The nanobody covers a mixed surface on its target, a bacterial dinitrogenase iron-molybdenum cofactor biosynthesis domain-containing protein. The patch takes in the face of one helix, a strand with backbone groups available for hydrogen bonding, nonpolar side chains from a second helix, and several neighboring loops.

Target sequence: MKIAVASQNRKEITGHTGRCRKFWIYSIENDAIAGKEMLELPKEQSFHDSSPWEPSPLDQVQVLIAGGMGTGLARRLQQKNIQAVLTKETDPDQAVKDFLNGTLKTEPFEPHEHGHKHP

Starting nanobody (VHH, 122 residues): EVQLVESGGGVVQPGGSLRLSCAASGFRLRYYDMYWYRQAAGIERELIASILRSGSISYVDSVKGRFTISRDNSENTMYLQMNSLRAEDTGLYYCARSNILSIVGDEEFNYWGQGTLVTVSS

Co-folded model of the target and the binder:
């Protein structure tokens, strides 16, 4: 099993995932972290700048952990069988450990915004 | 491939009991919020029980005290124990896995089994 954590600054979990291009990829064996590596996407392959039908290096993961995500991105992850997890935890290592132990506190998704006062 | 296979449905008299099983494959059940839904003929599908990955459990009022949701992470299987069955409990029973972590069952983000039929008749 592989878990991606959005981490644009490589230190903390990213709060806004759509333009994030840097992800910690955790390899999981026997419910424990077995490996960790950085994945960096080209700019045109961020979720904001790519189509859901394009192949992505992130297609290999089963779980994506982030600080913030809209329902549009959640639908794209659904189509790829990738679980969407939101958290206020800022440390990627701690978030993955807590996820595996079932203790990670999660946040609800922001409602899909329509009818907002944007011209 | 993600699969959910329900079993344990059948015909039972009012007041009887059934135990439904939902065997999961292609994912680890322990990492997901899981739900039971039911659908009577001509009616929209109804969320009846949830078990969140945190262990939090909730039921719709019409089944409280009669139905018990549980899971066995080692067998990768969820259960619904149904006691004191009534004619109004007749329907197709579906297990569902949420693809998001939420308190509310949002059917848009669910993966579904094929259902198992429960018939309560005298």
């Amino acid at each position: 099993m592989k878990i991606a954590v959005a981490s644009q600054n490589r230190k903390e979990i990213t709060g806004h995932t759509g333009r994030c291009r840097k992800f910690w990829i955790y390899s999981i064996e026997n419910d424990a972290i077995a490996g960790k590596e950085m994945l960096e996407l080209p700019k045109e392959q961020s979720f904001h700048d790519s189509s859901p039908w394009e192949p992505s290096p992130l297609d290999q993961v089963q779980v994506l952990i982030a600080g913030g995500m809209g329902t549009g991105l959640a639908r794209r992850l659904q189509q790829k069988n990738i679980q969407a997890v939101l958290t206020k935890e800022t440390d990627p290592d701690q978030a993955v450990k807590d996820f595996l132990n079932g203790t990670l506190k999660t946040e609800p998704f922001e409602p899909h915004e329509h009818g907002h006062k944007h011209p | 491939e993600v699969q959910l296979v329900e079993s344990g449905g059948g015909v039972v008299q009012p007041g009887g009991s059934l135990r439904l099983s939902c065997a999961a494959s292609g994912f680890r059940l322990r990492y997901y919020d899981m739900y039971w839904y039911r659908q009577a003929a001509g009616i929209e599908r109804e969320l009846i029980a949830s078990i969140l990955r945190s262990g939090s459990i909730s039921y719709v009022d019409s089944v409280k005290g009669r139905f018990t949701i549980s899971r066995d992470n080692s067998e990768n299987t969820m259960y619904l124990q149904m006691n004191s069955l009534r004619a109004e409990d007749t329907g197709l029973y579906y297990c569902a896995r949420s693809n998001i972590l939420s308190i509310v069952g949002d059917e848009e983000f669910n993966y579904w089994g094929q259902g198992t039929l429960v018939t309560v008749s005298s």

The complexes described here are computed models, and every binding outcome is a prediction drawn from them rather than a measurement. Residues are numbered sequentially along each chain, not by an antibody scheme.

All three of the binder's recognition loops meet the target in the starting model. CDR1 lies against target Met1, Asp31, Gln83, Phe99 and Leu100, while CDR2 reaches target Phe99 and Gly102. CDR3 spans the target helix bearing Ala74, Arg75 and Gln78, the strand around Ala84, and the loop bearing Thr106 and Phe109. Each mutant is compared with the baseline, the best design up to that point, which is initially the starting nanobody.

## Mutant 1: Tyr32 to Leu

Changing binder tyrosine 32 to leucine, in CDR1, lowers predicted affinity. The tyrosine rests against Gln83 on the target strand, whereas the leucine mutant cannot be placed reliably enough to assign contacts. A flat ring may cover the glutamine side chain better than a shorter, branched group does. The baseline keeps Tyr32.

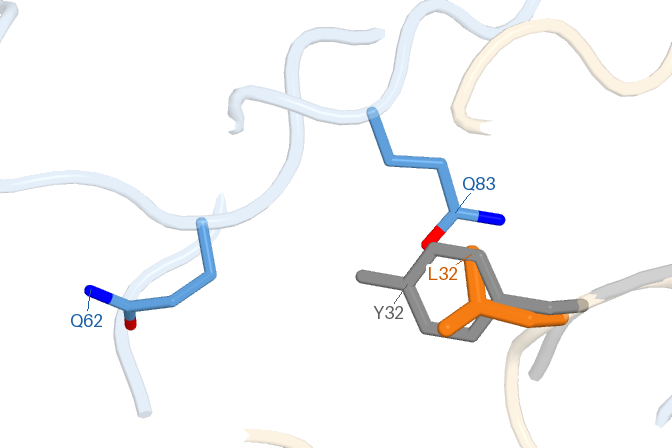
Binder tyrosine 32 to leucine, with the old side chain in gray, the new one in orange, and target Gln62 and Gln83 in blue. The close-ups each come from a single predicted structure, whose polar contacts are dashed; only those that persist from model to model count as bonds in the text.

## Mutant 2: Phe109 to Met

The CDR3 mutation of phenylalanine 109 to methionine gives a far poorer predicted binder. In the baseline, this ring lies across target Ala74, Arg75 and Gln78, on one face of a helix. Arginine and glutamine have polar tips, but their carbon stems can join an alanine to form a nonpolar platform. The mutant's modeled position is uncertain, so it is only an inference that flexible methionine covers this platform less well than a rigid ring. Phenylalanine stays.

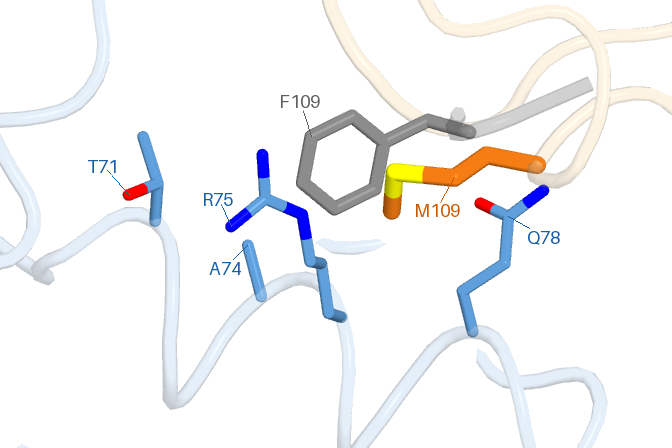
Binder phenylalanine 109 to methionine, beside target Thr71, Ala74, Arg75 and Gln78.

## Mutant 3: Tyr31 to Ser

Predicted affinity is much lower after mutation of binder tyrosine 31 to serine, in CDR1. The tyrosine nestles against target Met1, Phe99 and Leu100 and hydrogen-bonds to target Asp31, while its backbone bonds to target Gln83. No dependable arrangement emerges for the mutant. Serine retains a hydroxyl, but it is probably too short to put that group in the same place or to cover the nonpolar cluster. The baseline is unchanged.

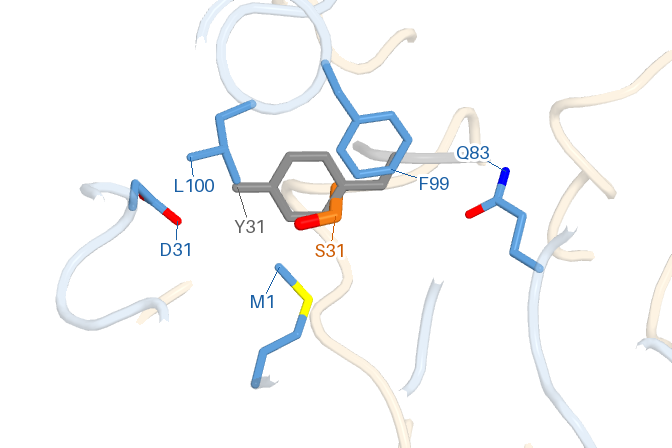
Binder tyrosine 31 to serine, among target Met1, Asp31, Gln83, Phe99 and Leu100.

## Mutant 4: Tyr31 to His

Mutating binder tyrosine 31 to histidine also makes a far poorer predicted binder, and the change is dropped. The model leaves the new contacts unresolved. Histidine is aromatic and can form hydrogen bonds, yet it is smaller and more polar than tyrosine. The result suggests that the site needs enough nonpolar area for target Met1, Phe99 and Leu100, enough reach for target Asp31, or both.

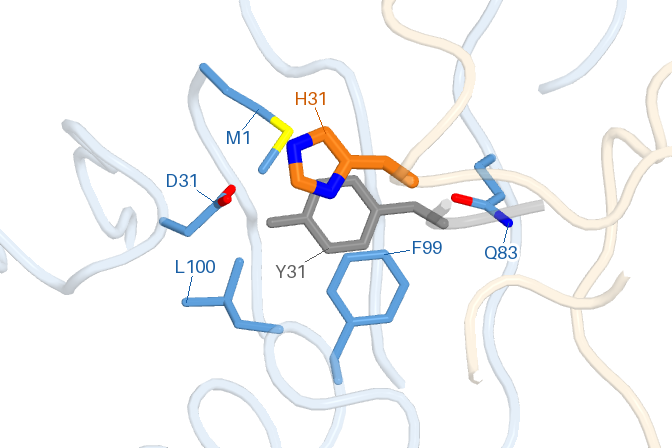
Binder tyrosine 31 to histidine, with target Met1, Asp31, Gln83, Phe99 and Leu100.

## Mutant 5: Phe109 to Leu

With the change of binder phenylalanine 109 to leucine, predicted affinity is far lower. The original ring's contacts with target Ala74, Arg75 and Gln78 have no trustworthy counterpart in the mutant model. Leucine is strongly hydrophobic, so that property alone seems insufficient here, and its forked end may be a poor substitute for a broad, flat face. The baseline retains phenylalanine.

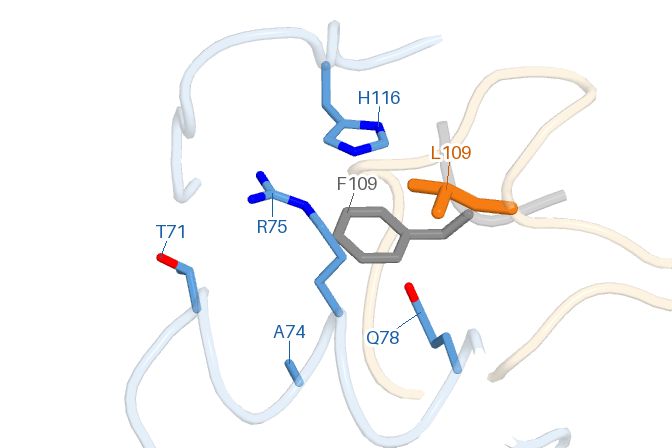
Binder phenylalanine 109 to leucine, near target Thr71, Ala74, Arg75, Gln78 and His116.

## Mutant 6: Arg30 to Met

In CDR1, arginine 30 to methionine yields a poorer predicted binder. The arginine lies against target Asp31, forms a salt bridge with it, and hydrogen-bonds to the backbone of target Leu100. How the mutant sits is unclear. Methionine preserves a long, flexible chain but has neither the charge nor the hydrogen-bond donors, which plausibly accounts for the decline. Arg30 is kept.

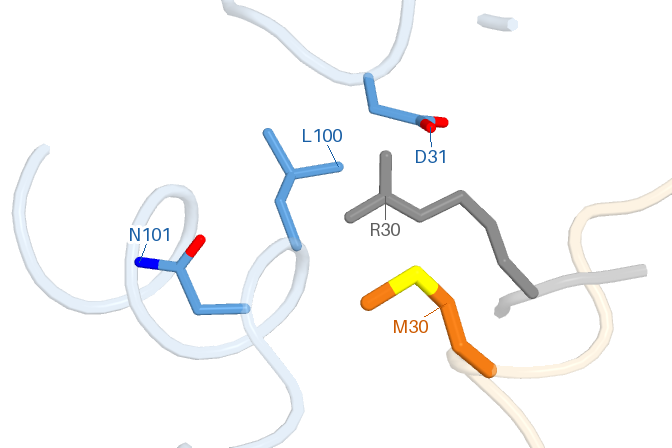
Binder arginine 30 to methionine, next to target Asp31, Leu100 and Asn101.

## Mutant 7: Phe109 to Val

The mutant that takes binder phenylalanine 109 to valine is a much poorer predicted binder and is set aside. It settles into no convincing orientation on the target. Valine is short and branches close to the backbone, so it probably cannot span target Ala74, Arg75 and Gln78 as the ring does. Together with methionine and leucine, it points to a preference for a large aromatic surface against this helix.

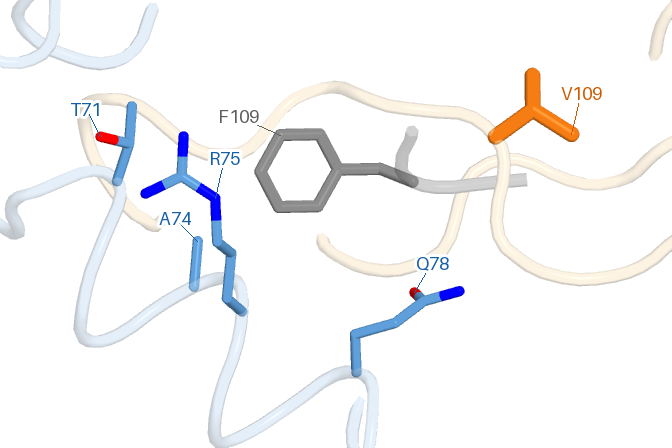
Binder phenylalanine 109 to valine, overlaid on the earlier design's pose, with target Thr71, Ala74, Arg75 and Gln78.

## Mutant 8: Tyr31 to Lys

Binder tyrosine 31 to lysine sharply lowers predicted affinity. Lysine could in principle pair with target Asp31, the tyrosine's hydrogen-bond partner, but there is no reliable structure to show that it does. Like serine and histidine, it lacks tyrosine's pairing of a nonpolar ring with a polar tip, and its charge may be costly beside target Met1, Phe99 and Leu100. Tyrosine remains in the baseline.

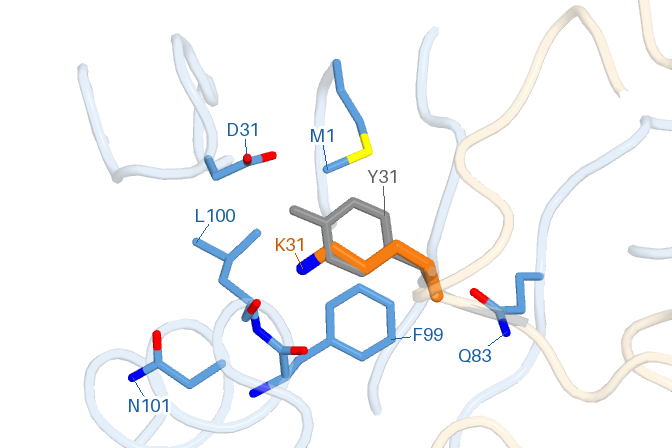
Binder tyrosine 31 to lysine, overlaid on the earlier design's pose, with target Met1, Asp31, Gln83, Phe99, Leu100 and Asn101.

## Mutant 9: Arg30 to Tyr

A far poorer predicted binder results from changing binder arginine 30 to tyrosine. The new side chain's contacts cannot be read with confidence, but a neutral ring cannot reproduce the salt bridge to target Asp31. Both replacements at this position remove the positive charge. Tyrosine may cost more than methionine because it also puts rigid bulk where a flexible chain lay. The mutation is not carried forward.

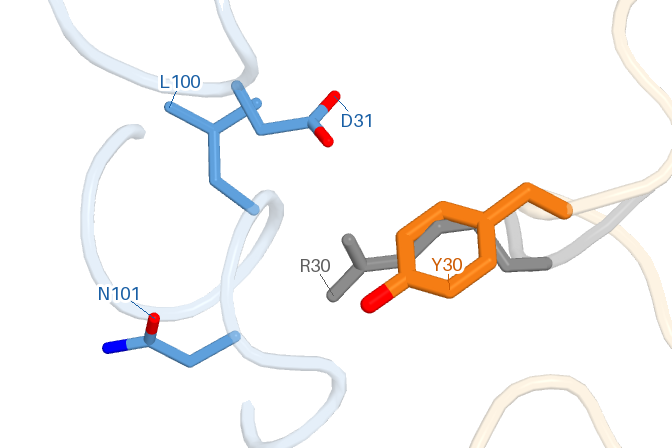
Binder arginine 30 to tyrosine, beside target Asp31, Leu100 and Asn101.

## Mutant 10: Ser102 to Gly

Changing serine 102 to glycine, in CDR3, gives a better predicted binder. The serine has no persistent contact with the target, and the glycine only grazes target Thr106. Next door, however, binder Ile103 now rests against the target's own Phe109. Glycine allows backbone angles that other residues disfavor, so it may let the loop settle more comfortably on the surface. This mutant becomes the baseline.

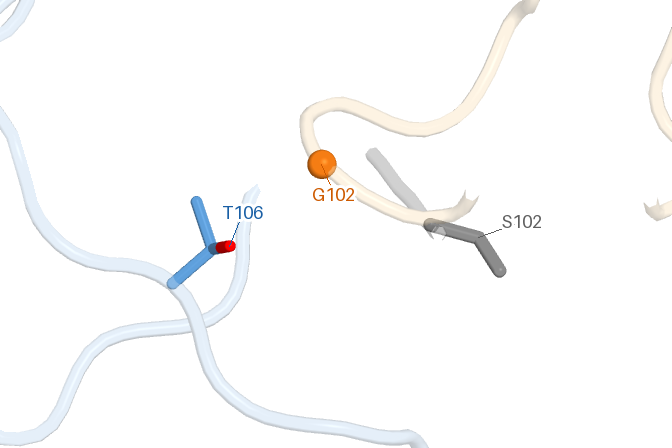
Binder serine 102 to glycine, with target Thr106.

## Mutant 11: Val104 to Pro

On the Gly102 baseline, binder valine 104 to proline makes predicted affinity much lower. Neither residue keeps in steady touch with the target, so direct contacts do not explain the loss. Proline restricts the backbone and removes an amide hydrogen, either of which could disturb the shape of CDR3. Val104 is retained.

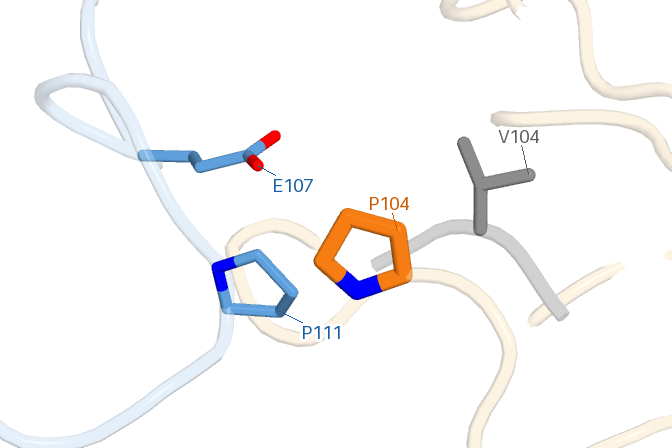
Binder valine 104 to proline, with target Glu107 and Pro111.

## Mutant 12: Ile103 to Leu

Predicted affinity is higher with the CDR3 mutation of isoleucine 103 to leucine. The isoleucine leans on target Phe109, whereas the leucine has no lasting target contact, so the contacts do not account for the gain. One possibility is that moving the side-chain branch away from the backbone eases the loop's conformation. Leu103 joins Gly102 in the baseline.

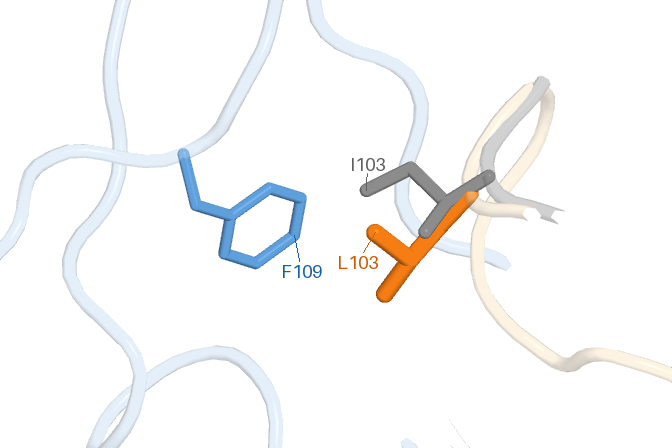
Binder isoleucine 103 to leucine, with target Phe109.

## Mutant 13: Arg53 to Asn

Mutation of arginine 53 to asparagine, in CDR2, produces a better predicted binder. The arginine lies against target Phe99 and hydrogen-bonds to its backbone, while the asparagine merely brushes target Phe99 and Gly102. The reduced contact does not itself explain the improvement. Immobilizing a long, charged side chain and stripping away some of its water may cost more than its interactions return. Asn53 is carried forward with Gly102 and Leu103.

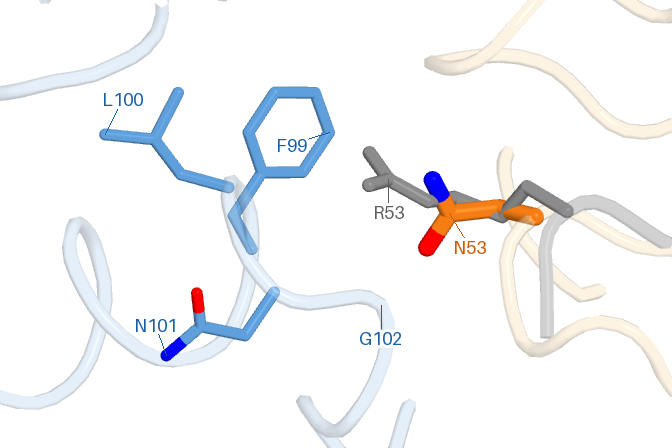
Binder arginine 53 to asparagine, near target Phe99, Leu100, Asn101 and Gly102.

## Mutant 14: Gly102 to Ala

Taking binder glycine 102 to alanine lowers predicted affinity. Alanine keeps the faint contact with target Thr106 and adds an equally faint one with target Pro108, but neighboring binder Leu101 loses the backbone-to-backbone hydrogen bond that it makes with target Ala84 in the baseline. Since serine and alanine both rank below glycine, even a small side chain here may hinder the loop's fit to the target strand. The baseline keeps glycine.

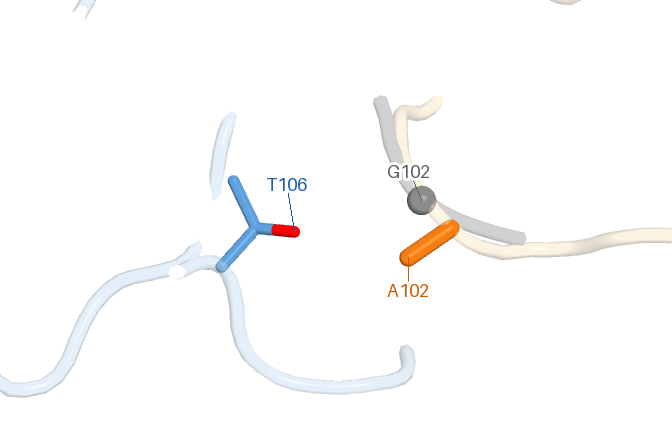
Binder glycine 102 to alanine, with target Thr106.

## Mutant 15: Leu101 to Val

The CDR3 change of leucine 101 to valine leaves a far poorer predicted binder. Leucine fits against target Val85, Phe99 and Thr106, and its backbone bonds to that of target Ala84. Valine preserves this bond and the contacts with Val85 and Thr106, but it meets target Gln83 and no longer reaches Phe99. The shorter side chain probably leaves the nonpolar patch underfilled, and contact with a polar glutamine appears not to compensate. Leu101 stays.

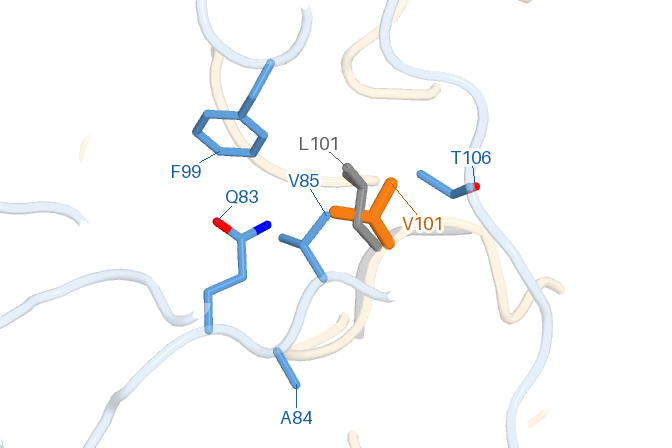
Binder leucine 101 to valine, among target Gln83, Ala84, Val85, Phe99 and Thr106.

## The best design of the series

The highest-ranked design combines arginine 53 to asparagine, serine 102 to glycine and isoleucine 103 to leucine. It is a far better predicted binder than the starting nanobody, and its interface is modeled with confidence.

Final sequence: EVQLVESGGGVVQPGGSLRLSCAASGFRLRYYDMYWYRQAAGIERELIASILNSGSISYVDSVKGRFTISRDNSENTMYLQMNSLRAEDTGLYYCARSNILGLVGDEEFNYWGQGTLVTVSS

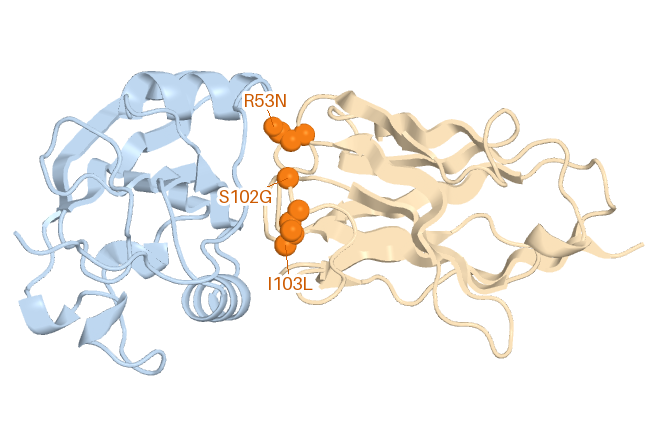
The whole final complex, with the target in pale blue, the binder in pale orange, and the side chains that differ from the start as orange spheres.

## What the target wants from a binder

The predictions favor an interface carried by binder Tyr31, Leu101 and Phe109. Position 31 is best served by a large ring with a polar tip, covering target Met1, Phe99 and Leu100 while bonding to target Asp31. Position 101 suits a nonpolar side chain long enough to reach target Phe99 as well as Val85. Position 109 suits a flat aromatic group against the helix at target Ala74, Arg75 and Gln78, and in the final model this ring also meets target Phe109.

Around these anchors, the predictions prefer a positive charge at binder position 30, opposite target Asp31, and tyrosine over leucine at binder position 32, against target Gln83. The final model also has backbone hydrogen bonds from binder Asn99 and Leu101 to target Ala84. Salt bridges join binder Arg28 to target Asp31 and binder Glu108 to target Arg75, and binder Tyr111 engages target Gln78, although no mutant tests those side chains.

Where contact is light, the favored binder residues are asparagine over arginine at 53, glycine at 102, and leucine over isoleucine at 103, perhaps because they let the rest of the interface fit at less cost. The predictions argue against smaller or nonaromatic replacements at binder positions 31 and 109, removing the charge at 30, shortening the side chain at 101, adding one at 102, and placing proline at 104.